Researcher: The target is the regulator of ribonuclease activity B domain-containing protein from Pseudomonadota.

Target sequence: MLRDYSQFPDDENGGVLWGMDQDGDDLEIPREMDFSVIFPSEEGALKFATQLLRDGQKVSFAPYEGNAELPWQVQAHPFMVPTHENITGYEEELAKAAKLFGGRNDGWGCVSQCALPE

Starting antibody Fv, with heavy (HC) and light (LC) chains each numbered sequentially: VH: QITLKESGPTLVKPTQTLTLTCTFSGFDSILSSMRVSWIRQPPGKALEWLALIKFKGGKDNNPSLKSRLTVTKDTSKNQVVLTMTNMDPVDTATYYCARDFFFGYLGYWGQGTLVTVSS VL: DIQMTQSPSSLSTSVGDRVTITCRASQGVYRALAWYQQKPGKAPKLLIYEASKLQSGVASRFSGSGSGTDFTFTISSLQPEDVATYFCQQYYRPPYTFGQGTKLEIK

A model of the two together, with the target as the first chain:
Amino acid sequence: MLRDYSQFPDDENGGVLWGMDQDGDDLEIPREMDFSVIFPSEEGALKFATQLLRDGQKVSFAPYEGNAELPWQVQAHPFMVPTHENITGYEEELAKAAKLFGGRNDGWGCVSQCALPE
Amino acid sequence: QITLKESGPTLVKPTQTLTLTCTFSGFDSILSSMRVSWIRQPPGKALEWLALIKFKGGKDNNPSLKSRLTVTKDTSKNQVVLTMTNMDPVDTATYYCARDFFFGYLGYWGQGTLVTVSS
Amino acid sequence: DIQMTQSPSSLSTSVGDRVTITCRASQGVYRALAWYQQKPGKAPKLLIYEASKLQSGVASRFSGSGSGTDFTFTISSLQPEDVATYFCQQYYRPPYTFGQGTKLEIK
Repeated sequence: MLRDYSQFPDDENGGVLWGMDQDGDDLEIPREMDFSVIFPSEEGALKFATQLLRDGQKVSFAPYEGNAELPWQVQAHPFMVPTHENITGYEEELAKAAKLFGGRNDGWGCVSQCALPE
Repeated sequence: QITLKESGPTLVKPTQTLTLTCTFSGFDSILSSMRVSWIRQPPGKALEWLALIKFKGGKDNNPSLKSRLTVTKDTSKNQVVLTMTNMDPVDTATYYCARDFFFGYLGYWGQGTLVTVSS
Repeated sequence: DIQMTQSPSSLSTSVGDRVTITCRASQGVYRALAWYQQKPGKAPKLLIYEASKLQSGVASRFSGSGSGTDFTFTISSLQPEDVATYFCQQYYRPPYTFGQGTKLEIK
């Protein structure tokens, strides 16, 4: 199948989504997403998480061992159709908010969704 | 806590343009922008979704209203503005703004403003 | 456009009764389905999202189920304060669309 660059732009997220599509993930199926944000301090991470939770966003909070300088992880778990626009738009908003507490994005993911036979 | 409030004229004459403003208030949100939908409800009738303005300013409009709708936002003022051209008596309705938290469902609603279109 | 059809259009029942309202989508919407309560003169209030998930602060007597095209909203034991009109909404694709509503009254 040829890559549709309007659906899968030539950037990092477009490449990931294209790879998911080629692996049989049906991207029209909405699912719970995992957007990771990492922070240098527990206090900053908890303030970020608390504000998202007060906004009604499902979140999780945990220590993070993947980066010694940013050892606190908050994940936001929106339910969405994983389009390039939805992912990049939300990722940009999370990145802006995280900077207020010295944090940064650390990627996103979700459970693969294969289309059911008819 | 976050609240939304619609403001604008309550009486509009046929053919005029309606401009409604949705203002958000409450504690500071760490998200600099919100997804906001406009919805209307004619008296005694079903809700009709009008438009959505997204995080980056992208828009989805109800195609049944074609190019009559314009939605803009000013994140520095916590405002979203709906403009609807060529108003007609059938457009008489209560107009709501609502926060689209998570890509389509509407977690917080304004109280609504009744707009009557009459000569 | 995805059309949402609710049933029944109105319902009158007694306090303590189980209430069931159904919503059918003209094409599959997966679990992208919400339920709202609207009291006279008030804005709608979100009760259920993702077909079955209860919004924060909503009483546990409210529930939802279904996926695809057929959805059910249930009040397990009707209370006097539940007198309202109830709407379903699909949010799978724009234009997002609502059911026509079910007016719930107490005998």

Modeller: Every structure and outcome discussed here is a computed prediction, not an experimental measurement.

Researcher: The first trial is HC K56->R/G58->S. What happens?

Modeller: The pair is predicted to stabilize the complex, and both mutations enter the working design. HC R56, like the lysine, lies against target G89 and forms a salt bridge with target E92. HC S58 adds a hydroxyl that hydrogen-bonds to target E85, which glycine only grazes. HC K54 loses its salt bridge to that glutamate, while HC S32 gains a hydrogen bond to target K96. The new bonds may explain the gain, but neither mutation can be credited alone.

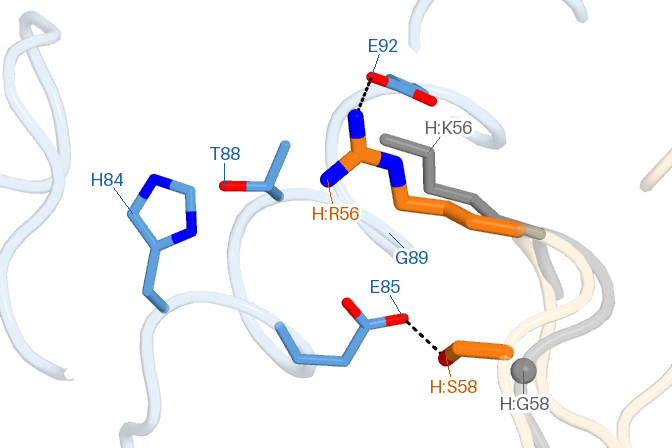
HC K56->R/G58->S near target E85, G89 and E92, with old side chains gray, new ones orange and target residues blue. These views use one predicted model apiece and draw its polar contacts as dashes; the discussion ignores those that don't recur across predictions.

Researcher: What about HC R35->K/LC Y92->N?

Modeller: They are predicted to destabilize the complex severely, leaving no reliable placement for the antibody. In the working design, HC R35 only brushes target N86, whereas LC Y92 covers target P30 and V81 and hydrogen-bonds to the target E28 backbone. Losing that ring is a plausible cause, though the new contacts are unknown.

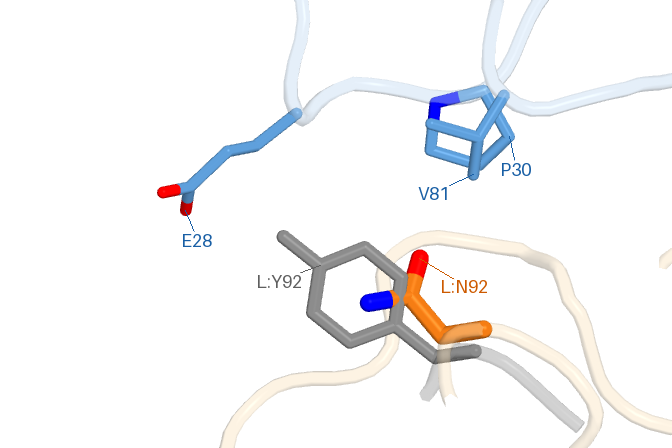
LC Y92->N beside target E28, P30 and V81.

Researcher: How does HC L31->V/S33->R fare?

Modeller: Strong destabilization is predicted, with no trustworthy bound structure. Both original residues meet target E93, leucine by contact and serine through backbone and side-chain hydrogen bonds. Arginine might seem a natural partner for glutamate, but its bulk may disrupt this close fit, and valine has less reach than leucine.

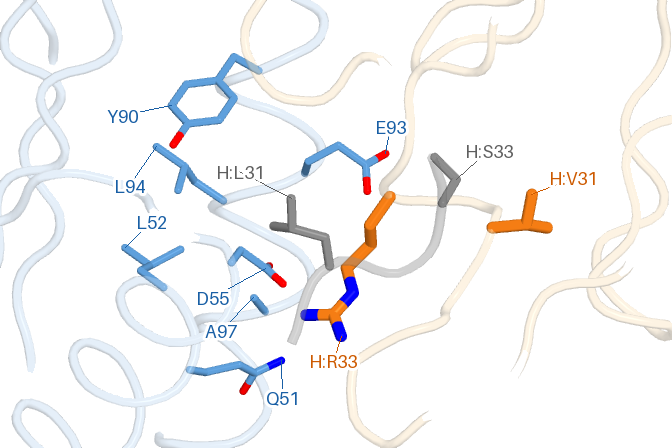
HC L31->V/S33->R among target L52, Y90, E93 and L94.

Researcher: And HC S32->E/LC E50->Y?

Modeller: This is also predicted to destabilize the complex greatly, and the antibody's position becomes uncertain. HC S32 hydrogen-bonds to target E93 and K96, while LC E50 rests against target F79. Swapping the serine's hydroxyl for a negative charge could repel target E93, although the tyrosine may contribute too.

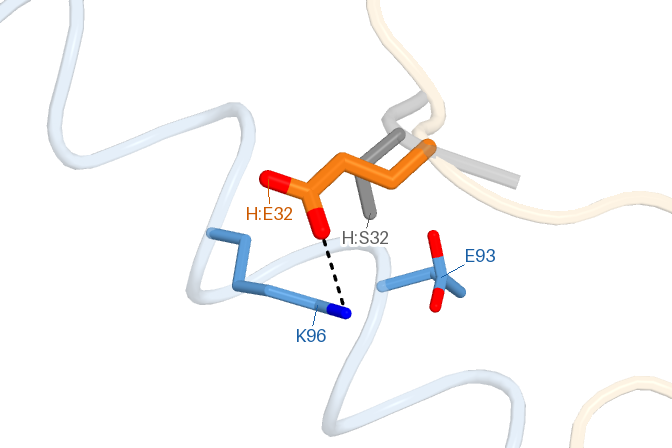
HC S32->E beside target E93 and K96.

Researcher: What comes of LC E50->R/Y92->F?

Modeller: A large predicted destabilization, again without a dependable structure. Phenylalanine retains a ring that could cover target P30 and V81, but lacks the hydroxyl for bonding to the target E28 backbone. Arginine reverses the charge beside target F79. Either change could be responsible.

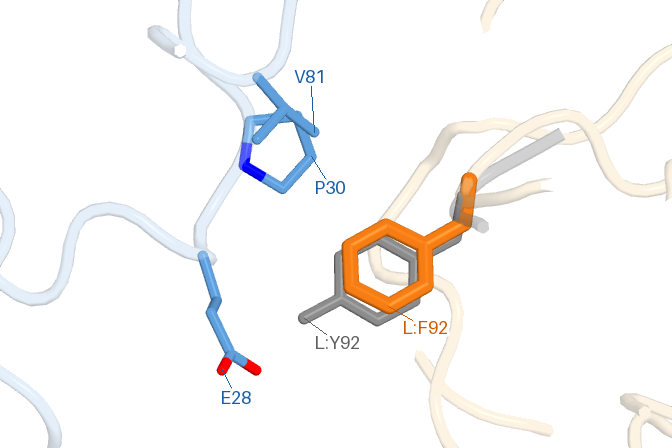
LC Y92->F with target E28, P30 and V81.

Researcher: What does HC L31->K/LC A32->V do?

Modeller: It is predicted to destabilize the complex sharply. HC K31 finds no lasting partner, whereas leucine touches target E93. Nearby, HC S32 loses its hydrogen bonds to that glutamate, and HC I30 leaves target F48, suggesting that lysine unsettles the loop. LC V32 reaches target P30 where alanine only skims target F79, and HC K54 regains its salt bridge, but these do not compensate.

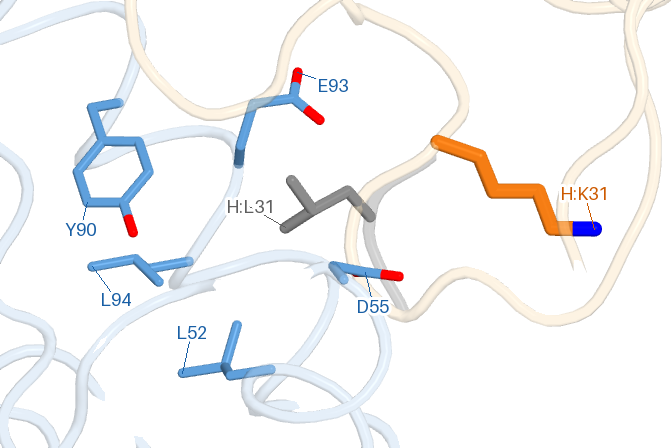
HC L31->K among target L52, D55, Y90, E93 and L94.

Researcher: How about HC I30->V/S33->V?

Modeller: These mutations are predicted to destabilize the complex. HC I30 nestles among target F48, Q51, L52, A97 and F101, a largely hydrophobic helical patch, and the shorter valine no longer reaches target F48 or L52. HC V33 loses the serine's hydrogen bonds to target E93. Reduced burial and lost polar bonds probably both count.

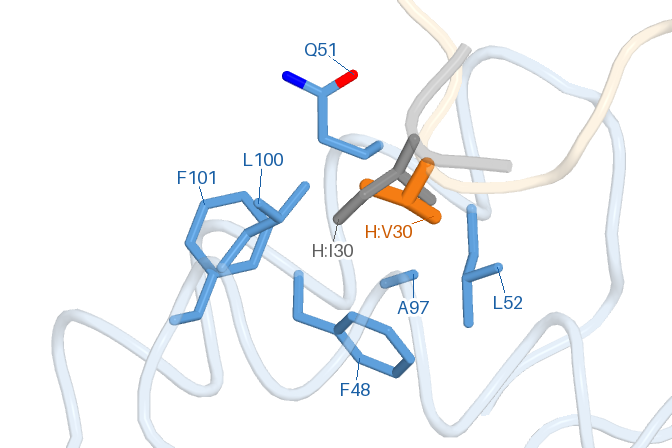
HC I30->V among target F48, Q51, L52, A97 and F101.

Researcher: What is the outcome for HC D28->N/F103->I?

Modeller: The complex is predicted to be far less stable, and no clear binding arrangement emerges. HC D28 is peripheral, just brushing target Q51, R54 and D55. HC F103 sits against target P78, M80, N86 and Y90, so removing its broad ring is the likelier, though unproven, cause.

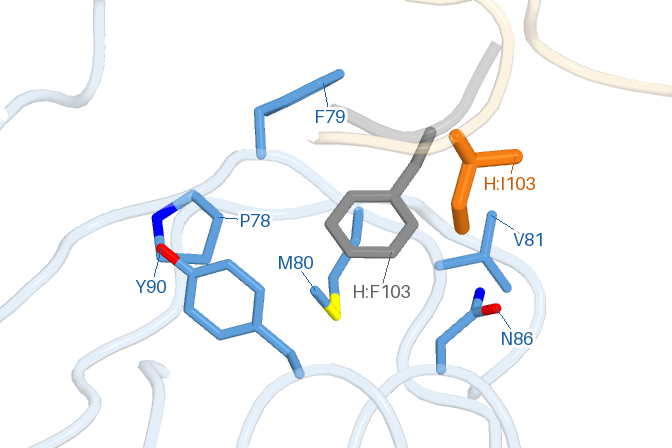
HC F103->I near target P78, M80, N86 and Y90.

Researcher: And HC R56->D/F101->L?

Modeller: Together they are predicted to destabilize the complex. HC D56 gives up the contact with target G89 and the salt bridge to target E92, and brings a negative charge near target E85. HC L101 meets target D55 more fully than phenylalanine does, but the charge reversal probably outweighs that.

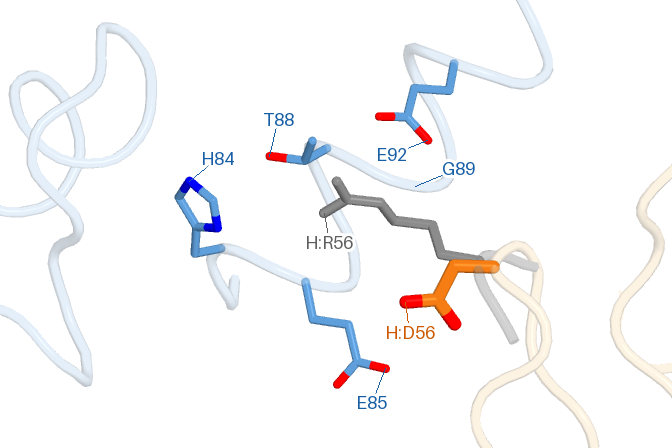
HC R56->D near target E85, G89 and E92.

Researcher: What happens with HC K54->G/R56->K?

Modeller: The prediction is a strongly destabilized complex. Glycine removes the side chain lying along target E85. HC K56 keeps the salt bridge to target E92 but loses target G89. Further away, HC I30 parts from target L52 and HC S32 stops bonding to target E93, so the antibody may sit differently.

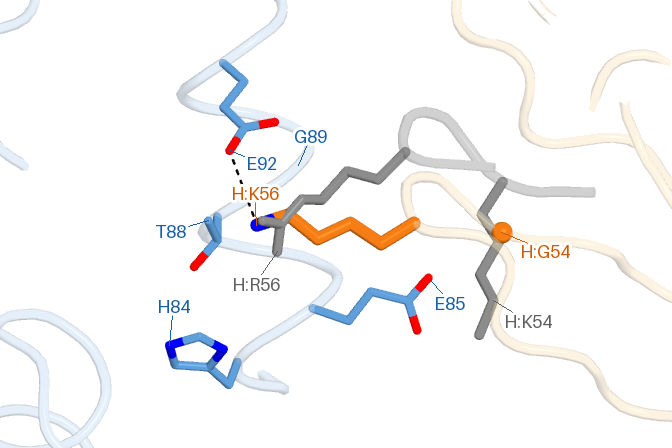
HC K54->G/R56->K beside target E85, G89 and E92.

Researcher: How does HC I30->L/S58->R compare?

Modeller: It is predicted to destabilize the complex heavily. Leucine keeps target F48, Q51 and A97 but misses target L52 and F101, suggesting that branching matters as well as hydrophobicity. HC R58 touches target E85 without a salt bridge to replace the serine's hydrogen bond. HC S32 also loses its side-chain bonds to target E93 and K96.

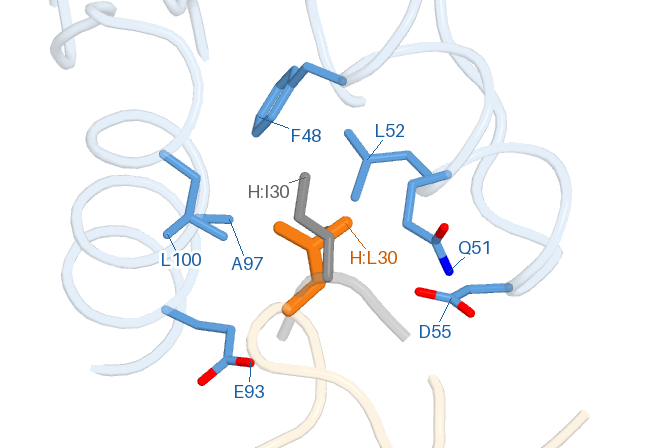
HC I30->L among target F48, Q51, L52 and A97.

Researcher: What about HC L31->F/LC R93->K?

Modeller: This pair is predicted to stabilize the complex, and both join the working design. Where leucine contacts only target E93, HC F31 spreads across target L52, D55, Y90, E93 and L94. HC I30 also gains a backbone hydrogen bond to target D55. LC K93 simply preserves the arginine's salt bridge with target E28. The ring filling space between the helices is the more apparent explanation, but no trial separates the mutations.

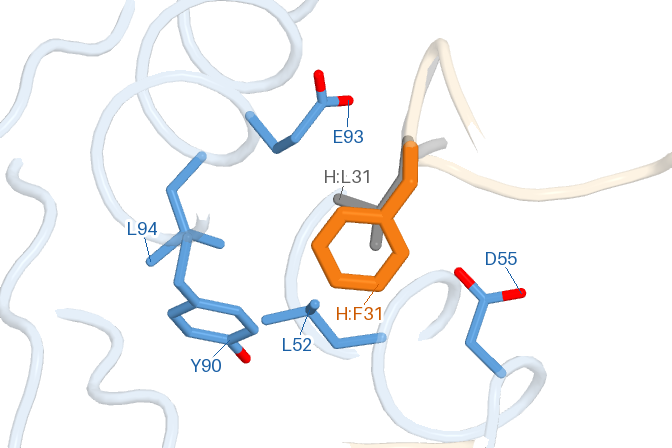
HC L31->F among target L52, D55, Y90, E93 and L94.

Researcher: From there, what does HC F31->Q/F101->D do?

Modeller: It is expected to destabilize the complex greatly. HC Q31 only grazes target D55, Y90 and E93 and loses target L52 and L94. HC D101 has no steady partner, whereas phenylalanine lies over target D55 and G56. Glutamine probably suits the hydrophobic site poorly, and aspartate may be repelled by target D55.

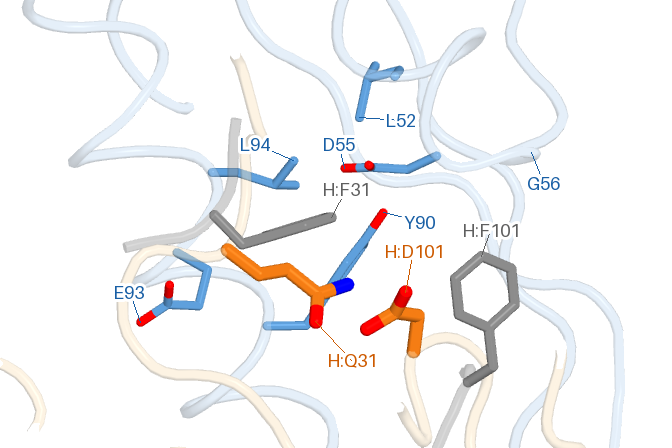
HC F31->Q/F101->D near target L52, D55, G56, Y90 and E93.

Researcher: And HC F102->V/LC A32->G?

Modeller: Substantial destabilization is predicted. HC V102 touches target P78 instead of the ring's partners, target D55 and Q57, while LC G32 loses alanine's faint contact with target F79. The HC I30 backbone bond and LC K93 salt bridge also disappear, so shrinking these side chains may loosen the wider interface.

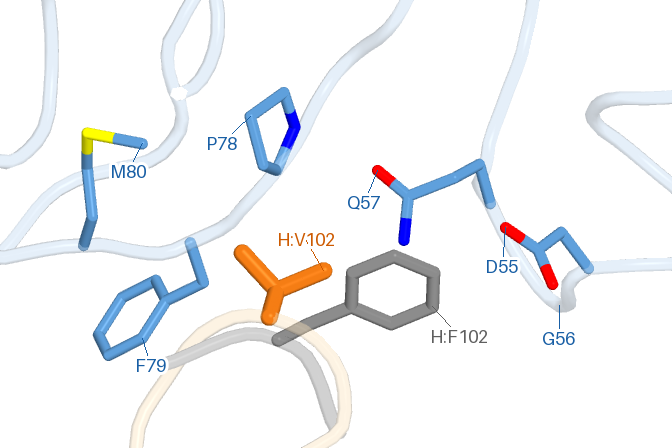
HC F102->V near target D55, Q57 and P78.

Researcher: What follows from HC K54->L/LC Y30->F?

Modeller: They are predicted to destabilize the complex. Local contacts do not explain it: HC L54 still meets target E85, and LC F30 still covers target I29 and P30. Elsewhere, HC F31 loses target D55 and HC S32 loses its side-chain bond to target E93, although HC F101 gains target Q57 and Y90.

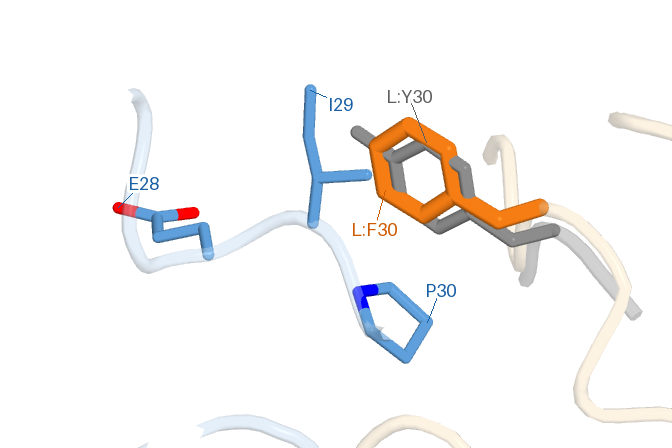
LC Y30->F beside target E28, I29 and P30.

Researcher: How does HC S29->K/LC E50->V turn out?

Modeller: The pair is predicted to destabilize the complex severely. HC S29 hydrogen-bonds to target D55, but lysine makes no lasting contact despite its complementary charge, perhaps because it is too long. LC V50 keeps the glutamate's contact with target F79. Polar contacts appear elsewhere, including a salt bridge from LC K53 to target E32, but the HC I30 backbone bond and LC K93 salt bridge are lost.

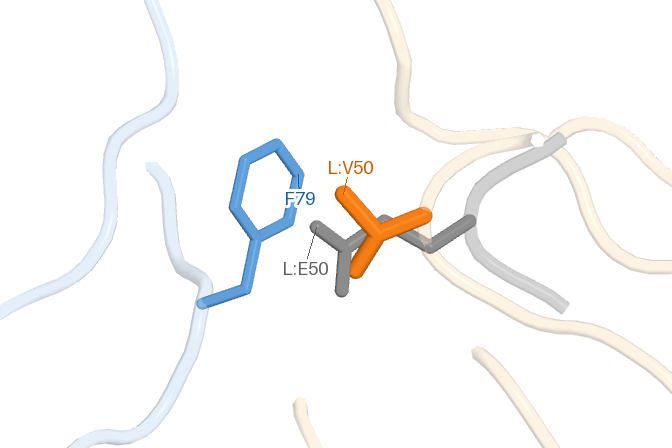
LC E50->V beside target F79.

Researcher: What about HC F55->Y/R56->H?

Modeller: This trial is predicted to destabilize the complex. HC Y55 keeps target Y90 and E93 but loses target G89. In the working design, HC R56 forms salt bridges with target E85 and E92 while lying along target T88 and G89. Histidine, shorter and mostly neutral, only touches and hydrogen-bonds to target E92, which may account for the loss.

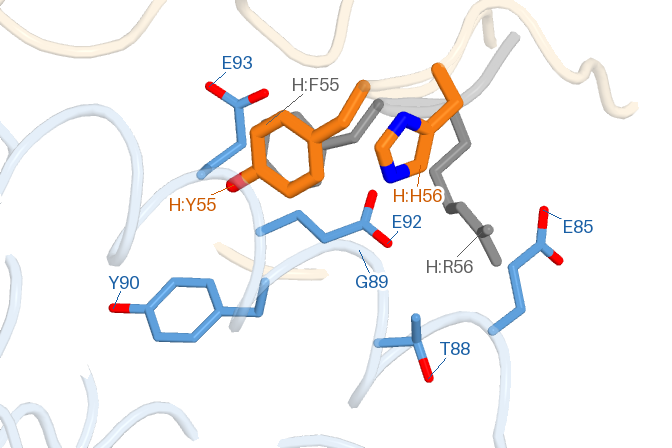
HC F55->Y/R56->H near target E85, G89, Y90, E92 and E93.

Researcher: Which design is best overall?

Modeller: The one carrying HC L31->F/K56->R/G58->S and LC R93->K, whose complex is predicted to be far more stable than the starting one.

Its sequence: VH: QITLKESGPTLVKPTQTLTLTCTFSGFDSIFSSMRVSWIRQPPGKALEWLALIKFRGSKDNNPSLKSRLTVTKDTSKNQVVLTMTNMDPVDTATYYCARDFFFGYLGYWGQGTLVTVSS VL: DIQMTQSPSSLSTSVGDRVTITCRASQGVYRALAWYQQKPGKAPKLLIYEASKLQSGVASRFSGSGSGTDFTFTISSLQPEDVATYFCQQYYKPPYTFGQGTKLEIK

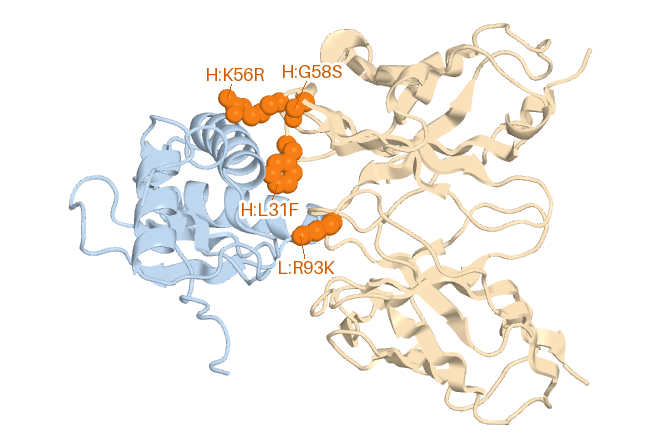
The whole final complex, with the target pale blue, the antibody pale orange and side chains that differ from the start as orange spheres.

Researcher: What does this target want from a binder?

Modeller: The predictions favor well-shaped hydrophobic side chains against its helices: isoleucine at HC 30 and phenylalanine at HC 31. Around them, they favor small serines at HC 29, 32 and 33, hydrogen-bonding to target D55 and E93. The acidic stretch at target E85 and E92 is best matched by lysine at HC 54, arginine at HC 56 and serine at HC 58.

Phenylalanines at HC 55 and 101 to 103 cover the surface around target Y90 and D55. Tyrosines at LC 30 and 92 flank target P30, with a positive charge at LC 93 for target E28.

Because the mutations come in pairs, these preferences are inferences. With that caution, the predictions argue against shrinking the interface rings, placing acids near the target's acidic residues, putting polar side chains at HC 31, or replacing the hydrogen-bonding serines with long charged residues, even when the charge looks complementary.